The starting design is a nanobody that sits against helices of the Paracoccus mono-oxygenase ydhR, touching them with all three CDR loops and part of its framework.

Target sequence: MQMIAHYTIRDEATFRAAFDADAEDRGLNGLSLLQLWREEATSIWALFSVSDAKAARAYLDGGARVFDSQAGVTARSHHFVETA

Starting nanobody: QVQLQESGGGLVQAGGSLRLSCAASGSIYSIYTMGWYRQAPGKQRELVAAIKNGRVYFYANSVKGRFTISRDNAANTVYLQMNSLKPEDTAVYYCNVYVINRGGSYDEYWGQGTQVTVSS

Computed backbone of the complex, before any changes:
Amino acid sequence: MQMIAHYTIRDEATFRAAFDADAEDRGLNGLSLLQLWREEATSIWALFSVSDAKAARAYLDGGARVFDSQAGVTARSHHFVETA
Amino acid sequence: QVQLQESGGGLVQAGGSLRLSCAASGSIYSIYTMGWYRQAPGKQRELVAAIKNGRVYFYANSVKGRFTISRDNAANTVYLQMNSLKPEDTAVYYCNVYVINRGGSYDEYWGQGTQVTVSS
């Protein structure tokens, strides 16, 4: 299982510093980064492998909102996906 | 309700030091993060340092090696030791706390802000 996330951000440098700092907490909740893409200066895409979907969903509804605020994320979407 | 009491700001010459403190009190089930933001005139508010799960979680690159965040868990108090201060550190500094409620929801609290002014 994988998850695709999109972030609208205020500032890439702040986002990247907070995103890198959050890696341990994401990993404890079953999200491991596979790819990070810049679409535009304020538009970031990420692909994660998902080892624990229940923990990942709980994190996205809880502690990830703290990350969003700390990283300057103004909008986030996420989609859990499987290989078709 | 959670209340935050900040102290320690002021005017200091470049190269000097200040120590900010922020005590959280009230009905606290669990603290998730404690940290410091700053906002200089005409700039966006930026995260300076944070503690998550009892460990130092974040330092902004501009303050690494000069600022140290610490927490007194018994007093629910977070500190920011600011050494080797530069004029660009001049800002209003805000304490920020996230608490986890019994139902698993998160609440955010902000201090009123304390001015730090570093003269050259």
């Amino acid at each position: 299982m994988q998850m695709i996330a999109h972030y609208t951000i205020r500032d890439e440098a702040t986002f990247r510093a907070a995103f890198d700092a959050d890696a341990e907490d994401r990993g404890l909740n079953g999200l491991s980064l596979l790819q990070l893409w810049r679409e535009e200066a304020t538009s970031i895409w990420a692909l994660f492998s998902v080892s624990d979907a229940k923990a990942a969903r709980a994190y996205l509804d809880g502690g990830a909102r703290v990350f969003d605020s700390q990283a300057g994320v103004t909008a986030r979407s996420h989609h859990f996906v499987e290989t078709a | 309700q959670v209340q935050l009491q900040e102290s320690g700001g002021g005017l200091v010459q470049a190269g000097g030091s200040l120590r900010l403190s922020c005590a959280a009190s009230g009905s606290i089930y669990s603290i998730y993060t404690m940290g410091w933001y700053r906002q200089a005139p005409g700039k966006q508010r930026e995260l300076v340092a944070a503690i998550k799960n009892g460990r130092v979680y974040f330092y902004a690159n501009s303050v690494k090696g000069r600022f140290t965040i610490s927490r007194d868990n018994a007093a629910n108090t977070v500190y920011l030791q600011m050494n080797s201060l530069k004029p660009e550190d001049t800002a209003v500094y805000y304490c920020n706390v996230y608490v986890i409620n019994r139902g698993g929801s998160y609440d955010e609290y902000w201090g009123q802000g304390t001015q730090v002014t570093v003269s050259s």

Numbering is sequential along each chain, with no antibody scheme. All structures and binding outcomes here are computed estimates, untested by experiment.

On one side of the site, binder Lys52 forms salt bridges with target Asp22 and Asp25, and binder Arg55 with target Glu24. Nearby, the binder's Tyr57 and Phe58 lie over target alanines. On the other side, the binder's Tyr32, Tyr98 and Tyr106 surround target Val66. Each candidate is built from the best design so far, called the reference, and compared with it.

The first candidate, Tyr57Met, is a predicted step back from the reference. This CDR2 tyrosine rests on target Ala21 and Asp22 and hydrogen-bonds to the aspartate. Methionine offers neither ring nor hydroxyl, which may be why the variant has no reliable placement.

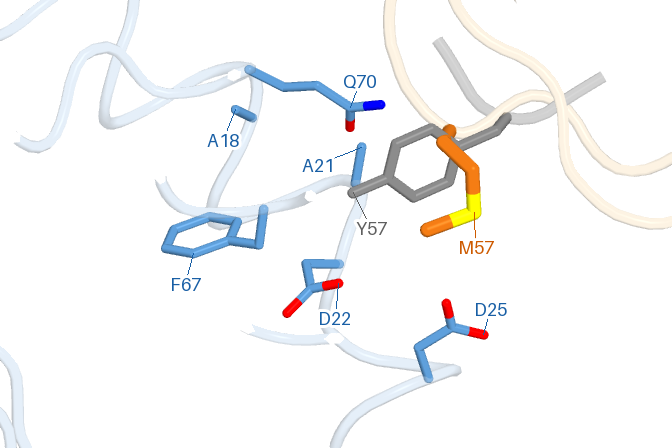
Tyr57Met near target Ala21 and Asp22, with the old side chain gray, the new one orange and target residues blue. Throughout, dashed lines are the polar contacts of just the one model drawn; a bond that most other predictions lack is treated as absent in the text.

The Lys52Glu swap is predicted to leave the nanobody far less able to bind. No convincing complex emerges. A negative charge replaces the lysine that pairs with target Asp22 and Asp25, probably turning attraction into repulsion.

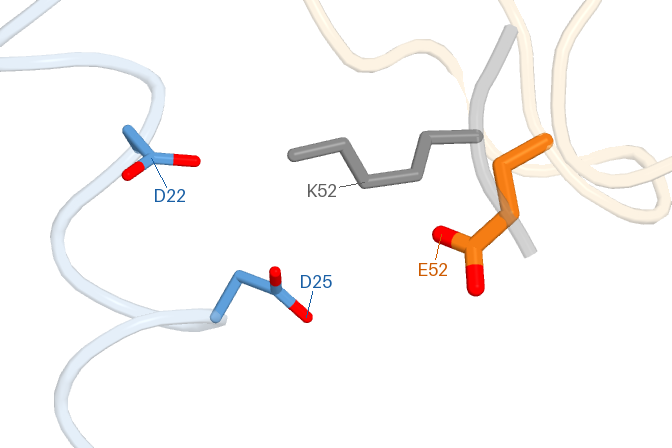
Lys52Glu, laid onto the reference pose beside target Asp22 and Asp25.

With Thr33Gly + Tyr106Ser installed, the model gives a far inferior binder. Thr33 in CDR1 only grazes target Val66 and Gln70, whereas Tyr106 in CDR3 covers target Gly62, Gly63 and Val66. Glycines leave a flat patch on a helix that a ring can cover and serine probably cannot. Still, the pose is uncertain, and either swap could contribute.

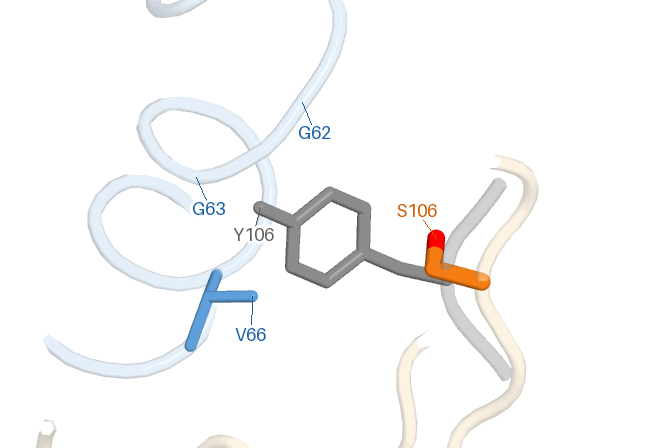
Tyr106Ser, laid onto the reference pose at target Gly62, Gly63 and Val66.

The Lys52His candidate shows greatly reduced binding in the prediction. Histidine is shorter than lysine and mostly uncharged at neutral pH, so it probably cannot maintain the salt bridges to target Asp22 and Asp25. Its own contacts are unresolved.

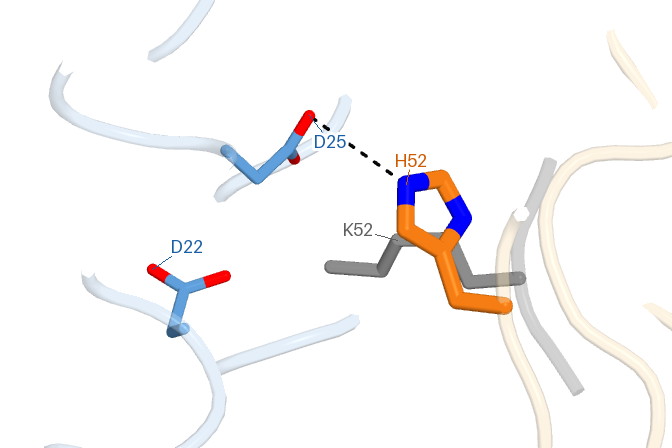
Lys52His beside target Asp22 and Asp25.

With Tyr32Thr + Phe58Arg, binding is expected to fall steeply. Binder Tyr32 spans the site, hydrogen-bonding to target Asp25 while touching Gly63 and Val66, and binder Phe58 covers target Ala17 and Ala18. Threonine likely lacks the reach, and arginine brings charge to a nonpolar patch, though no dependable pose confirms either explanation.

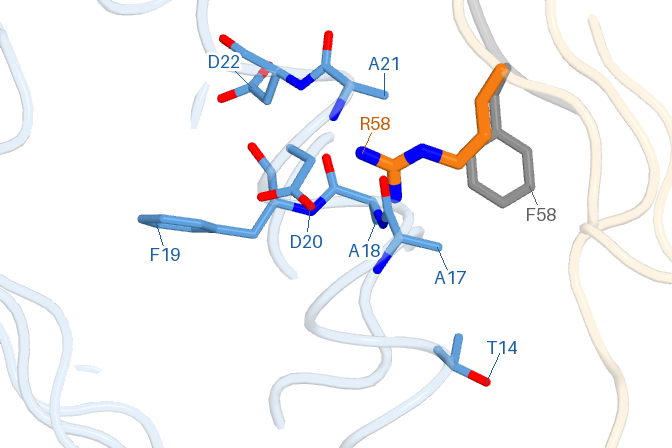
Phe58Arg, laid onto the reference pose near target Ala17, Ala18 and Ala21.

When introduced together, Tyr32Ile + Tyr106Trp severely impair predicted binding. Isoleucine cannot preserve the hydrogen bond to target Asp25, and tryptophan may be too bulky over target Gly62, Gly63 and Val66. The variant cannot be placed with confidence, and the two effects cannot be separated.

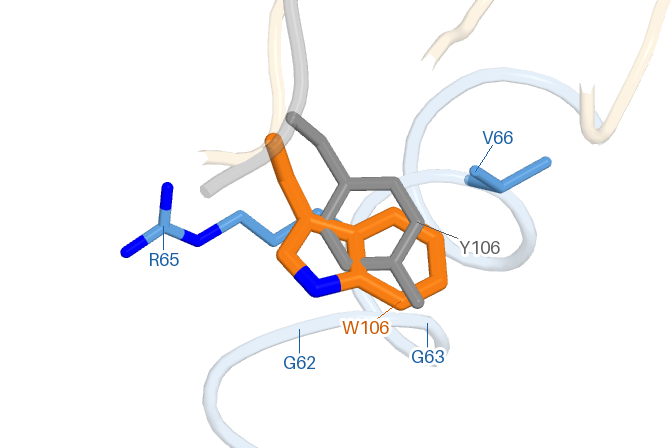
Tyr106Trp with target Gly62, Gly63, Arg65 and Val66.

Thr33Phe + Tyr98His + Glu108Ser is a large computed regression. Binder Tyr98 leans on target Val66 and hydrogen-bonds to Ser69, while the other two residues only brush the target. Histidine may fill the tyrosine's place poorly, or phenylalanine may crowd target Val66 and Gln70, but the new arrangement is too uncertain to tell.

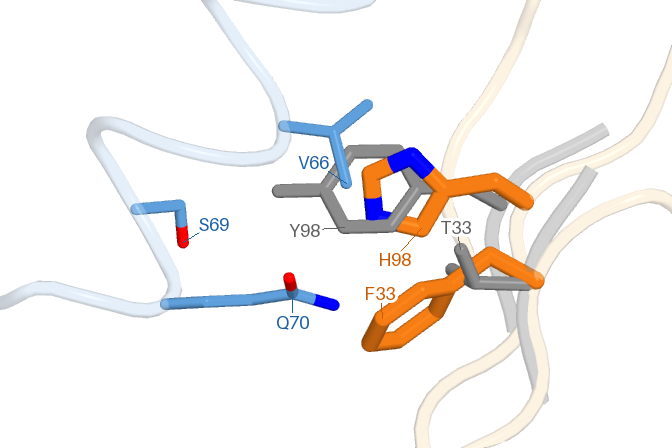
Tyr98His + Thr33Phe, laid onto the reference pose at target Val66, Ser69 and Gln70.

Asn53Phe + Tyr57Phe is predicted to make the nanobody much less able to bind. Position 57 keeps its ring but loses the hydroxyl that bonds to target Asp22, and a bulky ring replaces an asparagine that skims target Asp25. No clear pose results. Like Tyr57Met, this suggests that the hydroxyl matters, without isolating it.

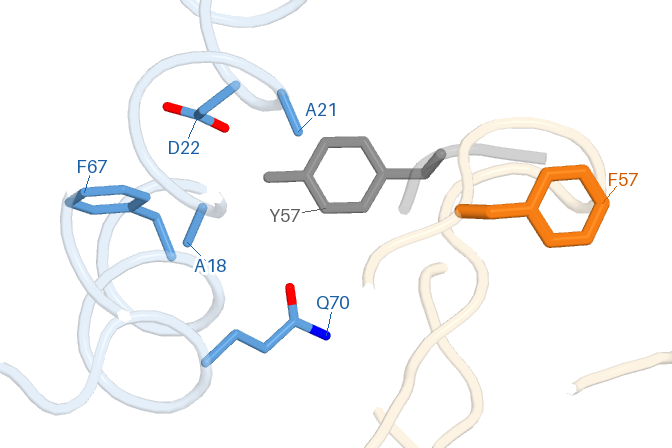
Tyr57Phe near target Ala21, Asp22 and Gln70.

With Tyr98Trp installed, the model gives a superior binder. Tryptophan gives up the hydrogen bond to target Ser69 but lies across Arg65, Val66 and Ser69. Binder Tyr106 also gains a backbone hydrogen bond with target Arg65, and binder Tyr57 reaches target Gln70. Broader packing seems to outweigh the lost bond, and this candidate becomes the reference.

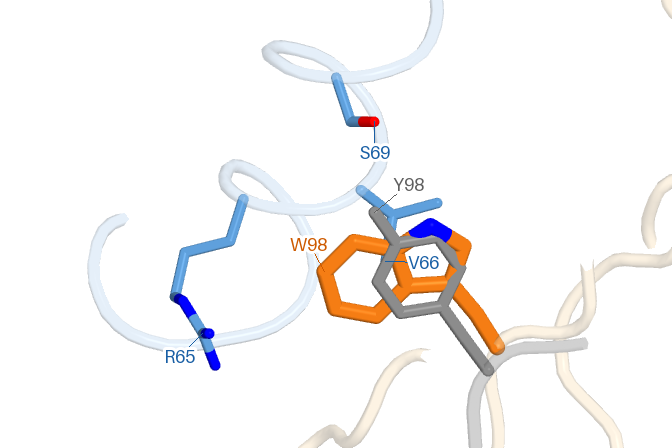
Tyr98Trp against target Arg65, Val66 and Ser69.

The Thr33Ser + Phe58Ile + Tyr106Phe candidate shows improved predicted binding. Ser33 hydrogen-bonds to target Gln70, which threonine hardly reached. Ile58 sits on target Ala21 where phenylalanine sat on Ala17, and Phe106 keeps the tyrosine's contacts. Elsewhere, the binder's framework Tyr37 gains packing and hydrogen bonds with target Ser69, while binder Tyr57 loses its packing against target Ala21 and Gln70. The new polar contacts may explain the gain, but no single swap can claim it. All three enter the reference.

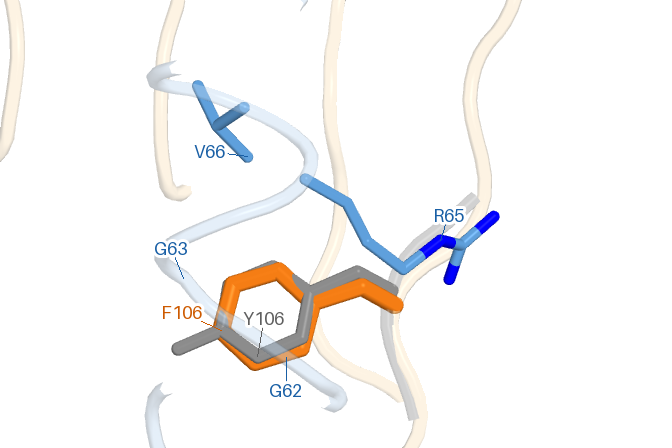
Tyr106Phe against target Gly62, Gly63, Arg65 and Val66.

With the reversion Trp98Tyr, binding is expected to decrease. The hydrogen bond to target Ser69 returns, and the binder picks up contacts with target Ala13 and Ala18. However, target Arg65 loses both its packing with position 98 and its backbone hydrogen bond with binder Phe106, which appear to be worth more.

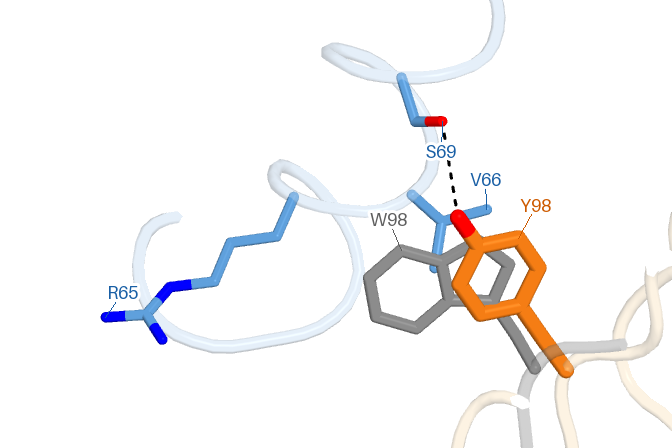
Trp98Tyr beside target Arg65, Val66 and Ser69.

When introduced into the reference, Lys52Ser impairs modelled binding. Serine forfeits the salt bridges to target Asp22 and Asp25 and merely brushes Val66 and Gln70. Binder Arg55 takes up a bridge to Asp25, apparently too little to compensate.

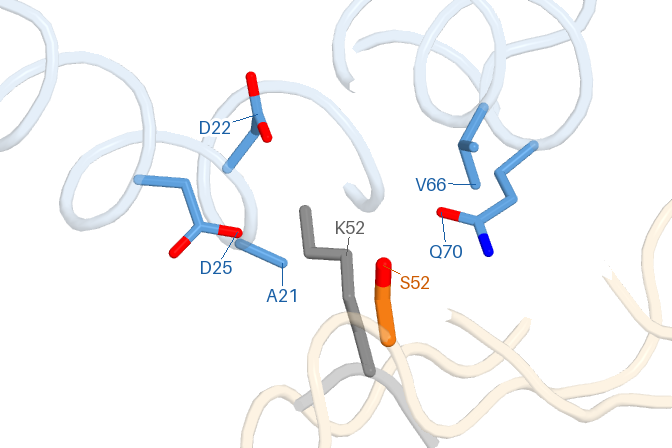
Lys52Ser among target Asp22, Asp25, Val66 and Gln70.

Lys52His + Ile58Thr + Trp98Ser falls far behind the reference in the prediction. It removes the charge facing target Asp22 and Asp25, shrinks the side chain on target Ala21, and strips the ring from target Arg65 and Val66. Weakening both sides of the site plausibly explains why no settled pose appears.

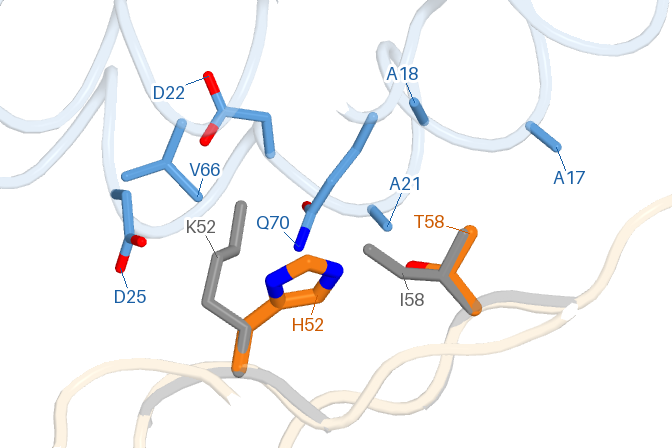
Lys52His + Ile58Thr, laid onto the reference pose near target Ala21, Asp22 and Asp25.

Tyr32Phe + Tyr59Lys + Phe106Ile is computed to leave the nanobody far less able to bind. Phe32 still touches target Val66 but cannot hydrogen-bond to Asp25. Ile106 keeps target Gly62 and the backbone bond with Arg65, yet loses Gly63 and Val66. Position 59 goes from grazing target Ala17 to no lasting contact, and binder Tyr37 stops packing against target Ser69. The losses at 32 and 106 seem the likeliest causes, though neither is isolated.

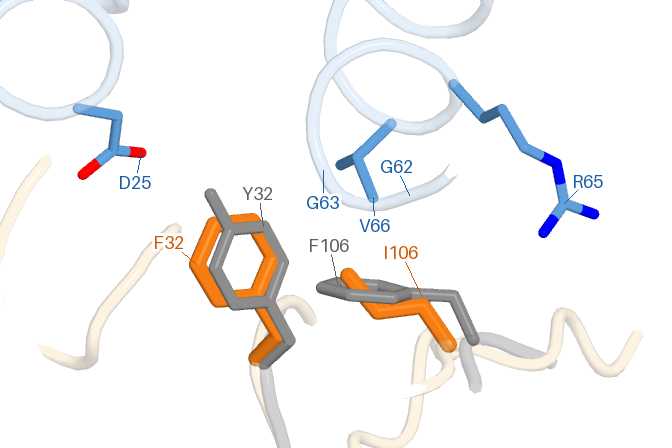
Phe106Ile + Tyr32Phe with target Asp25, Gly62, Gly63 and Val66.

With Phe106Tyr installed, the model gives a roughly equivalent binder. Both rings cover target Gly62, Gly63 and Val66, and the backbone bond with Arg65 persists, so the hydroxyl seems to matter little. The reference keeps Phe106.

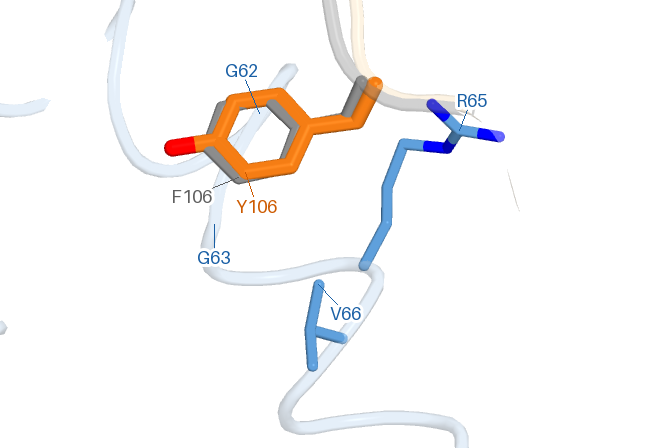
Phe106Tyr against target Gly62, Gly63, Arg65 and Val66.

The Phe106Leu + Glu108Leu candidate shows reduced predicted binding. Like isoleucine, Leu106 holds target Gly62 and the backbone bond with Arg65 but lets go of Gly63 and Val66. Leu108 loses the glutamate's faint touch on target Ser69. New packing elsewhere, on target Thr14, Ala18 and Gln70, apparently cannot replace the flat ring.

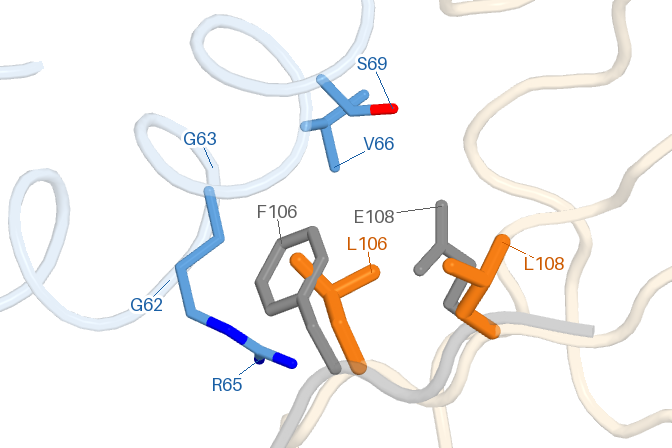
Phe106Leu + Glu108Leu near target Gly62, Gly63, Val66 and Ser69.

With Asn53Leu + Glu108Gly, binding is expected to increase. In the current reference, Asn53 hydrogen-bonds to target Asp25, and leucine packs against that residue instead. Gly108 drops the marginal contact with target Ser69. Binder Tyr37 gains packing on target Gln70, while binder Lys52 loses its bridge to Asp25 and keeps the one to Asp22. This mixed exchange does not clearly explain the gain. Both swaps are carried forward.

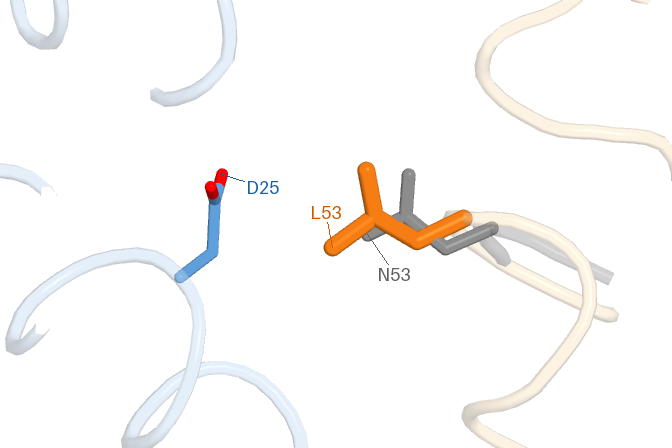
Asn53Leu beside target Asp25.

When introduced together, Ile58Glu + Phe106Tyr sharply impair predicted binding. No trustworthy pose is found. Since Phe106Tyr alone was about neutral earlier, suspicion falls on Glu58, which replaces a nonpolar contact on target Ala21 with a negative charge near the target's acidic residues.

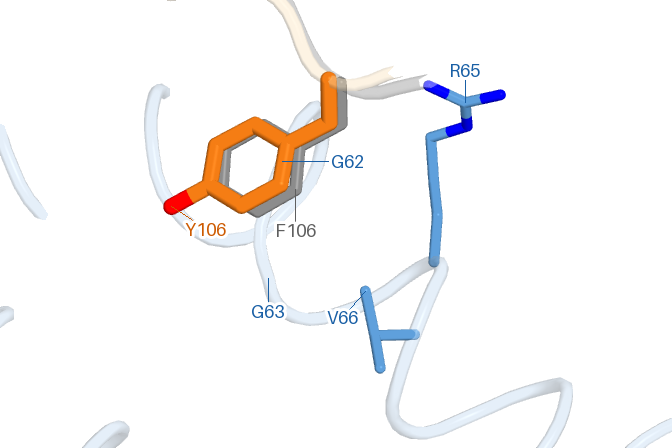
Phe106Tyr, laid onto the reference pose at target Gly62, Gly63, Arg65 and Val66.

The best design overall carries Thr33Ser + Asn53Leu + Phe58Ile + Tyr98Trp + Tyr106Phe + Glu108Gly. It is predicted to bind far better than the start, with a confidently modelled interface.

Final sequence: QVQLQESGGGLVQAGGSLRLSCAASGSIYSIYSMGWYRQAPGKQRELVAAIKLGRVYIYANSVKGRFTISRDNAANTVYLQMNSLKPEDTAVYYCNVWVINRGGSFDGYWGQGTQVTVSS

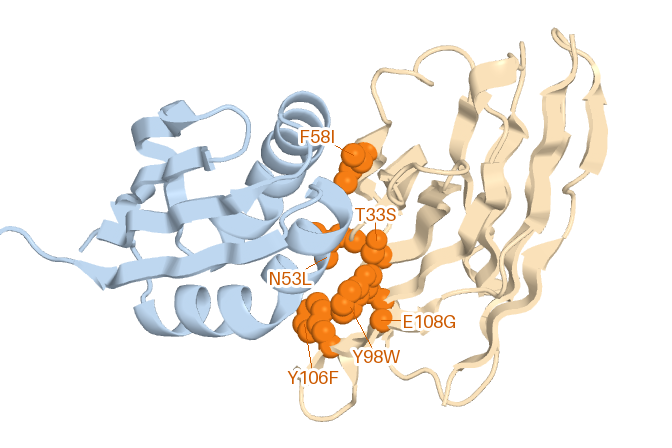
The final complex, with the target pale blue, the binder pale orange and side chains that differ from the start as orange spheres.

Against the target helix running from Gly62 to Gln70, the predictions favor broad aromatic side chains on the binder: tryptophan over tyrosine at 98, and either phenylalanine or tyrosine at 106. Binder Ser33 and Tyr37 add hydrogen bonds around target Ser69 and Gln70.

Against the acidic helix, they favor binder Lys52 paired with target Asp22, tyrosine retained at 57, and Tyr32 linking target Asp25 to Val66. Binder Arg55 pairs with target Glu24 but is never varied. Nonpolar Leu53 and Ile58 also suit this side, although they, like Ser33 and Gly108, are supported only in combination.

The predictions argue against removing the positive charge at 52 and, on evidence from combined swaps, against a charge at 58, a nonaromatic residue at 106, or the loss of tyrosine at 32.